Tuning a nanobody against a Treponema DUF5104 protein

The starting design is a nanobody modelled against a DUF5104 domain-containing protein from an unclassified Treponema, possibly just one domain of it. Every structure and outcome here is computed, and none is measured.

Target: MKKLFYVVVYGMILFTEGWGWPLIFQDMKHIEKKKAEALLLAIKNKDKISFKKHFIPHIEHFSSHYDEDVDHLFERFQIQTYEVIDVMVYESALYQDGEGIVQWNVSMLIATDIGELRLMFVDVRKDYRHKENVGIRGLFLLEERKADEIDFDDFDLSTLPYGVYVESIK

Starting nanobody: QVQLQESGGGLVQAGGSLRLSCVASGRISNNWINVWFRQAPGKERKFVAAIFLGGTSYAESVKGRFTISRDNAKNTVHLQMNSLKPEDTAVYYCHSLHFWLMREYWGKGTQVTVSS

Numbering is sequential along each chain, not by antibody convention. CDR3 lies against the target's strands around M88, S107 and R118, while CDR1 faces its acidic D151–D154 loop. CDR2 touches target Y90, and the framework meets the N-terminal stretch. Each variant is compared with its parent, the best design up to that point.

The first variant is S29→T + S57→D. In CDR1, S29 hydrogen-bonds to target D153, while S57 in CDR2 has no steady partner. The pair is predicted to stabilize the complex and becomes the parent. T29 keeps the bond and D57 still makes no lasting contact, but the nanobody repositions, gaining hydrogen bonds to target D156 and L157 and losing H98's bond to D153. Neither replacement can be credited alone.

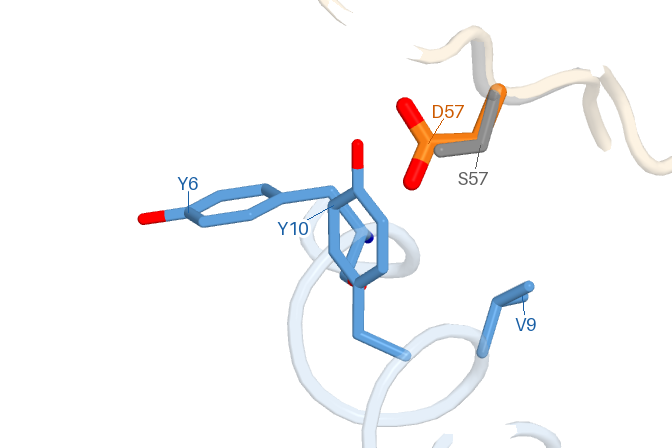
S57→D near target Y6, V9 and Y10, with the old binder overlaid on the new pose, the old side chain gray, the new one orange and target residues blue. The close-ups each come from a single predicted structure, whose polar contacts are dashed; the text goes by what most predictions agree on, which may be fewer bonds.

G55→V + M102→Q changes a CDR2 glycine with no regular contact and a CDR3 methionine lying against target D86, V87, M88, S107 and R118. This is a predicted gain, and both are carried forward. V55 finds no firm partner, but in an adjusted pose Q102 hydrogen-bonds to R118 and the S107 backbone. An amide plausibly suits this partly polar site better than methionine.

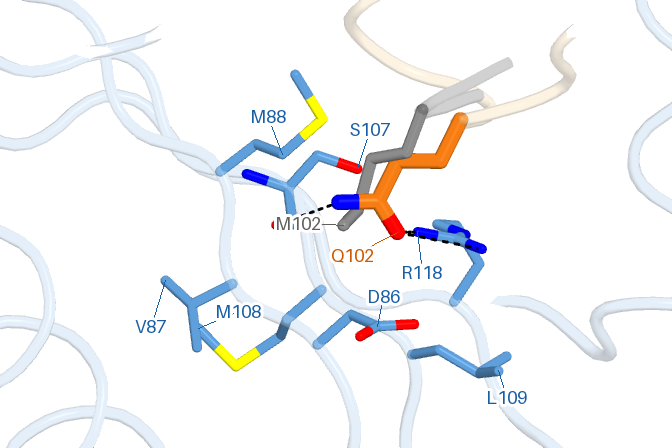
M102→Q beside target M88, S107 and R118.

In W32→M + F99→V, the CDR1 tryptophan donates a hydrogen bond to target D153, and the CDR3 phenylalanine covers target M88, V89, Y90 and N105. The variant is predicted to be severely damaging. No reliable binding mode emerges, perhaps because methionine lacks the indole NH and valine covers much less surface.

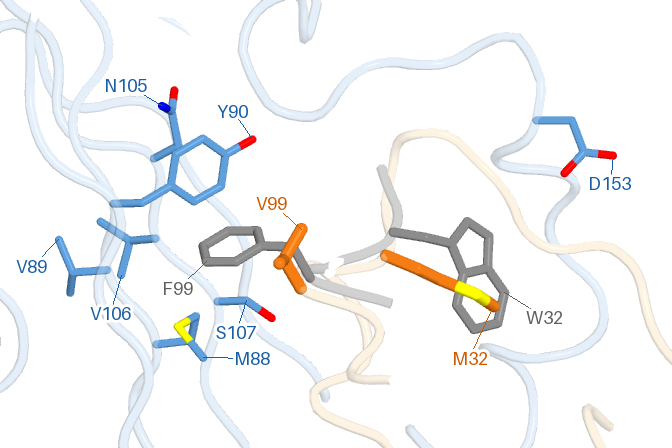
F99→V + W32→M with target M88, Y90, N105 and D153.

Next comes W100→Y + Q102→T. W100 rests against target N105, V106, M120 and L157, beside the bonds Q102 makes. A large loss is predicted. The nanobody moves, and Y100 trades N105 and V106 for target F152 and F155. T102 still bonds to R118 but misses the S107 backbone. A looser hold on the strands may be responsible.

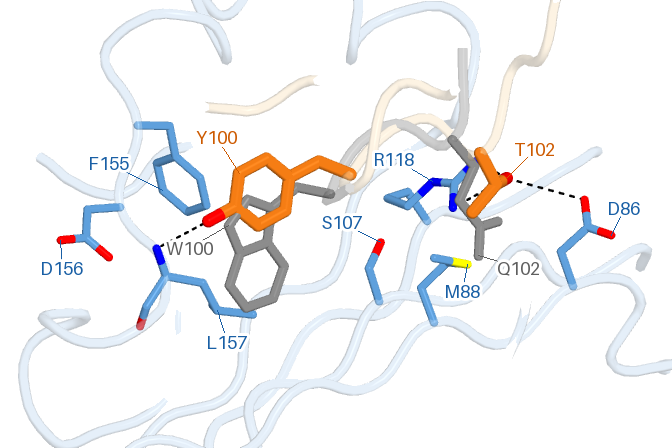
W100→Y + Q102→T around target S107, R118, F155 and L157.

F52→Y + L53→F alters two CDR2 residues touching target Y90, with F52 also reaching target M12. These replacements are expected to hurt. F53 retains Y90 but Y52 loses it, and the displaced nanobody gives up Q102's bond to target S107. The bulkier pair may fit poorly here.

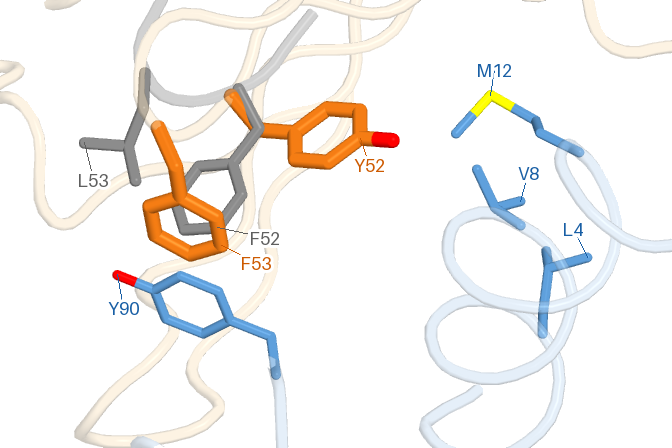
F52→Y + L53→F near target M12 and Y90.

T29→K + F52→W + V55→L replaces the threonine against target D153, the same phenylalanine and the unengaged valine. The combination is predicted to destabilize the complex. Yet K29 adds a salt bridge to target D154, W52 adds target V9 and L55 reaches target V7, so the contacts do not explain the result.

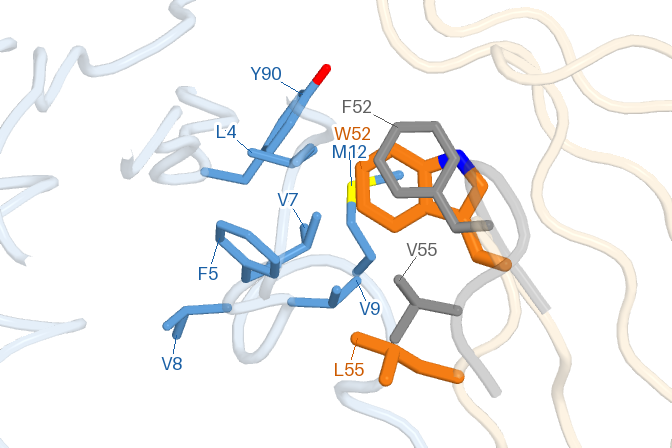
F52→W + V55→L beside target V7, V9, M12 and Y90.

T29→K + V55→L repeats two of those replacements, leaving F52 against target M12 and Y90. It is predicted to be tolerated, with no clear change, and the parent stays. K29 again pairs with target D154 and L55 touches target Y6, while contacts elsewhere come and go. The comparison points to W52 as the previous variant's liability.

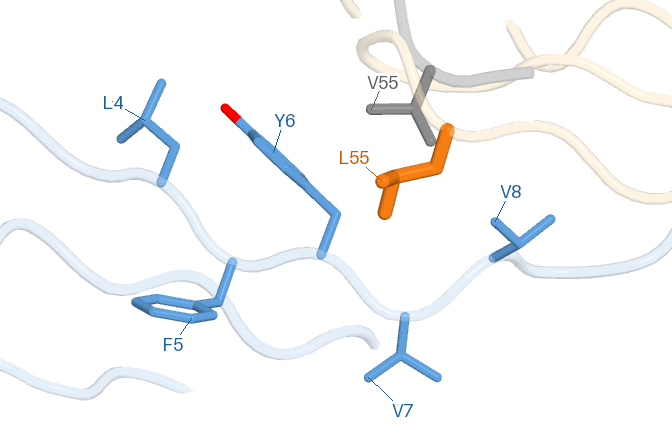
V55→L along target L4 to V8.

W100→Y + Q102→I revisits the tryptophan on target N105 and V106 and the glutamine bonded to target S107 and R118. The result is a predicted loss. Y100 again leaves N105 and V106, and I102 touches target D86 and M88 without hydrogen bonding. Either could be costly, and the contacts leave unclear why isoleucine fares less badly than threonine.

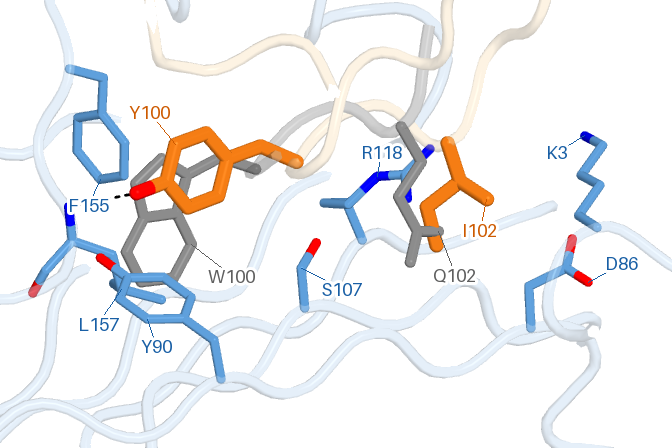
W100→Y + Q102→I with target D86, S107, R118 and F155.

R27→L + E104→L removes two charges: CDR1's R27 forms a salt bridge with target D154, and CDR3's E104 grazes target F15. This is expected to hurt badly. The nanobody reorients, L27 only skims target D153, and L104 has no stable contact. Leucine is probably a poor partner for the acidic loop, although E104 may matter too.

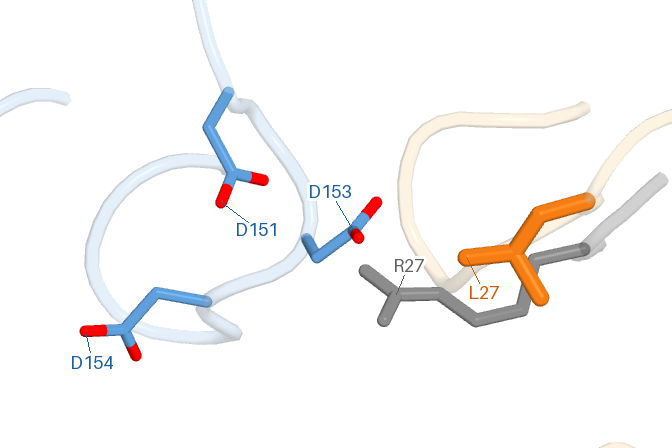
R27→L facing target D151, D153 and D154.

In N31→D + Q102→V, the CDR1 asparagine bonds to the backbone of target F152 and F155, and the glutamine to target S107 and R118. The pair is predicted to destabilize the complex strongly. All these bonds vanish in an altered pose, and D31 sits near target D156. Charge repulsion likely compounds the loss of polar contacts.

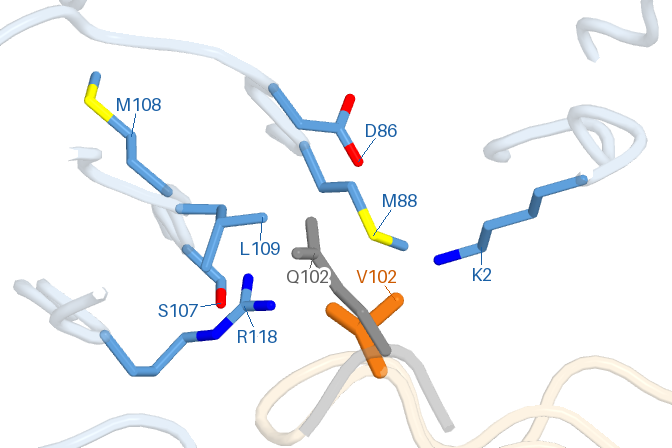
Q102→V beside target M88, S107 and R118.

F52→V + L53→I + L101→I introduces three β-branched residues. F52 and L53 share target Y90, while CDR3's L101 contacts target A147 and F152 and bonds through its backbone to target R118. The predicted loss is large. As the nanobody resettles, both CDR2 residues leave Y90, and I101 keeps its nonpolar contacts but loses the bond. Branching may disturb the loops' fit.

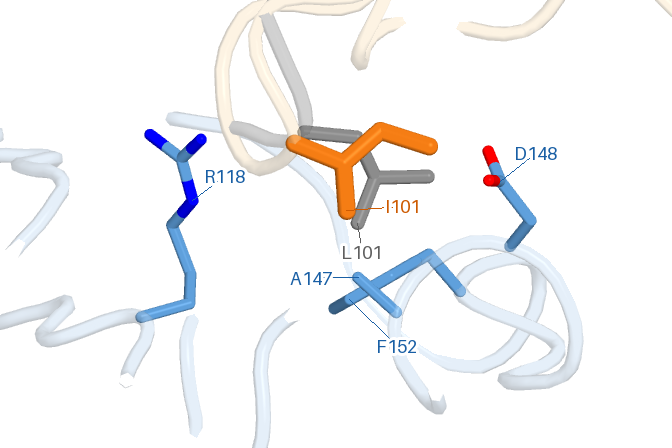
L101→I among target R118, A147 and F152.

D57→S + Q102→M restores two starting residues, replacing an aspartate that brushes target I13 and the glutamine bonded to target S107 and R118. Reverting is predicted to be damaging. S57 hardly engages, and M102 spreads over target D86 to M88 but makes neither bond. This supports the value of glutamine's polar contacts without isolating it.

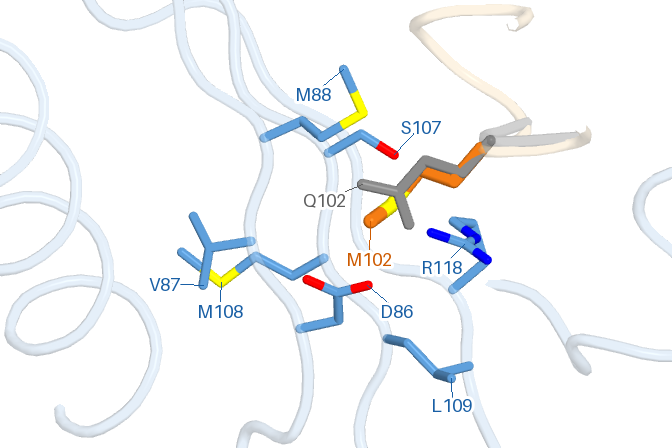
Q102→M with target D86, M88, S107 and R118.

N30→D + L53→N + L97→K changes an unengaged CDR1 asparagine, the leucine on target Y90 and a CDR3 leucine on target M88. It is predicted to be advantageous and becomes the new parent. D30 remains unengaged, N53 meets target V7, and K97 keeps M88, presumably through its aliphatic stem. The contacts offer no clear explanation for the gain.

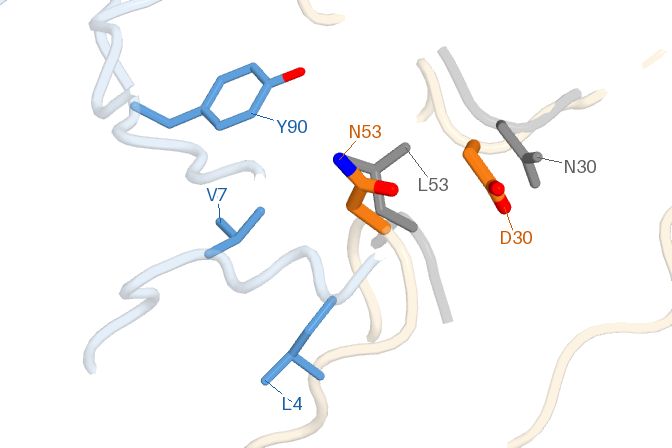
L53→N + N30→D, shown with target L4, V7 and Y90.

In V55→L + L101→K + Q102→N, the valine now lightly touches target V9, L101 lies against target A147 and F152, and Q102 bonds to target S107 and R118. Severe destabilization is predicted, with no dependable placement of the nanobody. L55 was tolerated earlier, so suspicion falls on putting a charge in a nonpolar site near R118, shortening the amide's reach, or both.

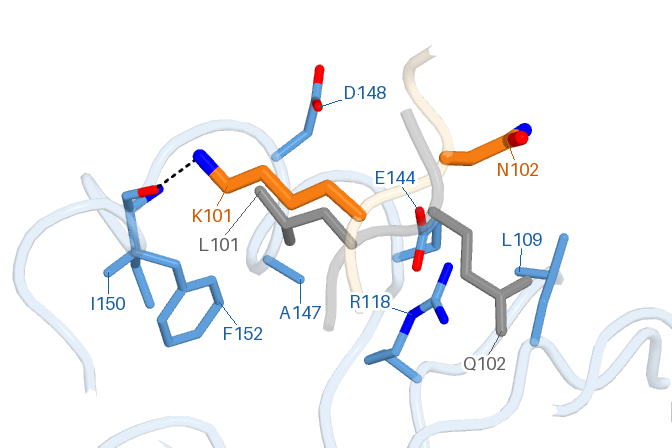
L101→K + Q102→N near target R118, A147 and F152.

V35→I + F52→M + L101→W replaces a CDR1 valine on target L14, the phenylalanine now on target V9 and Y90, and the leucine on target A147 and F152. It is expected to hurt. W101 reaches further, to target M120, L142, I150 and F155, but loses the backbone bond to target R118. I35 and M52 lose L14 and V9 respectively, and CDR1 drops bonds to the acidic loop. Those losses apparently outweigh the extra packing.

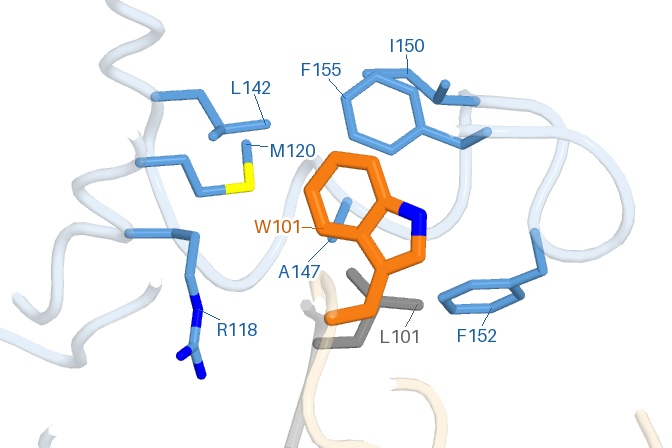
L101→W among target R118, M120, A147, F152 and F155.

V35→I + F52→Y + F99→K changes the same valine and phenylalanine, plus the ring covering target M88 to Y90 and N105. The prediction is a heavy loss. The nanobody swings into a different position, with I35 scarcely engaged, Y52 detached and K99 paired with target D156. That salt bridge probably cannot make up for the abandoned strand surface.

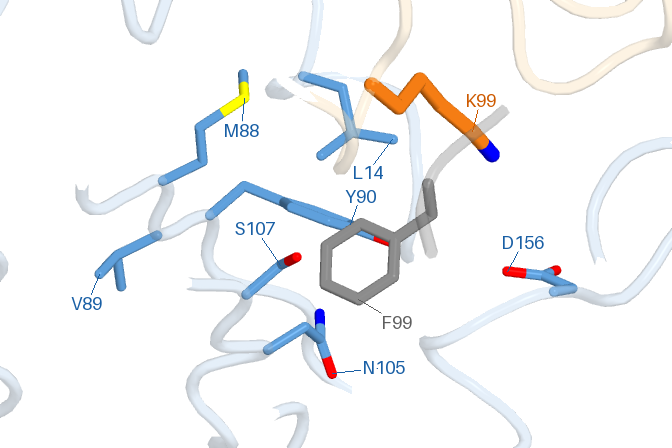
F99→K with target M88, Y90, N105 and D156.

The best design overall carries S29→T + N30→D + L53→N + G55→V + S57→D + L97→K + M102→Q. It has a confidently modelled interface and is predicted to form a far more stable complex than the starting design.

Final nanobody: QVQLQESGGGLVQAGGSLRLSCVASGRITDNWINVWFRQAPGKERKFVAAIFNGVTDYAESVKGRFTISRDNAKNTVHLQMNSLKPEDTAVYYCHSKHFWLQREYWGKGTQVTVSS

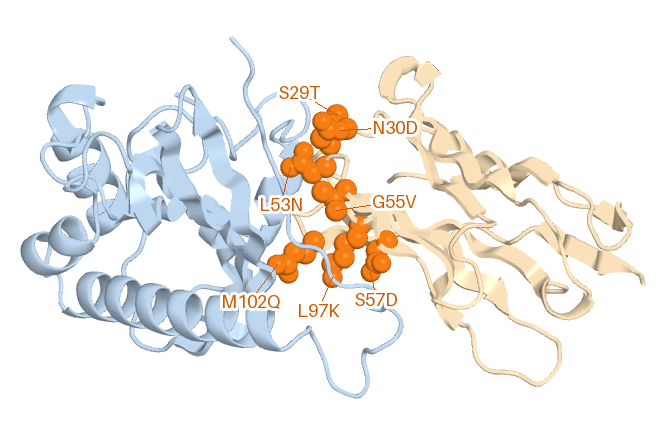
The whole final complex, with the target pale blue, the binder pale orange and side chains that differ from the start as orange spheres.

The predictions favor an interface built on CDR3, though grouped replacements make individual roles an inference. They favor phenylalanine at binder position 99 over target M88 to Y90, tryptophan at 100 against target N105 and V106, leucine at 101 against target A147 and F152, and glutamine at 102 to bond with target S107 and R118. Binder R103, never varied, pairs with target E144 and D148. The acidic loop appears to want hydrogen-bond donors and a positive charge, supplied by binder T29, N31, W32 and R27, and phenylalanine looks best at 52 beside target Y90. The predictions argue against a charge at 99 or 101, a shorter or nonpolar residue at 102, an acid at 31, and extra bulk at 52 or 101 merely because it touches more of the target.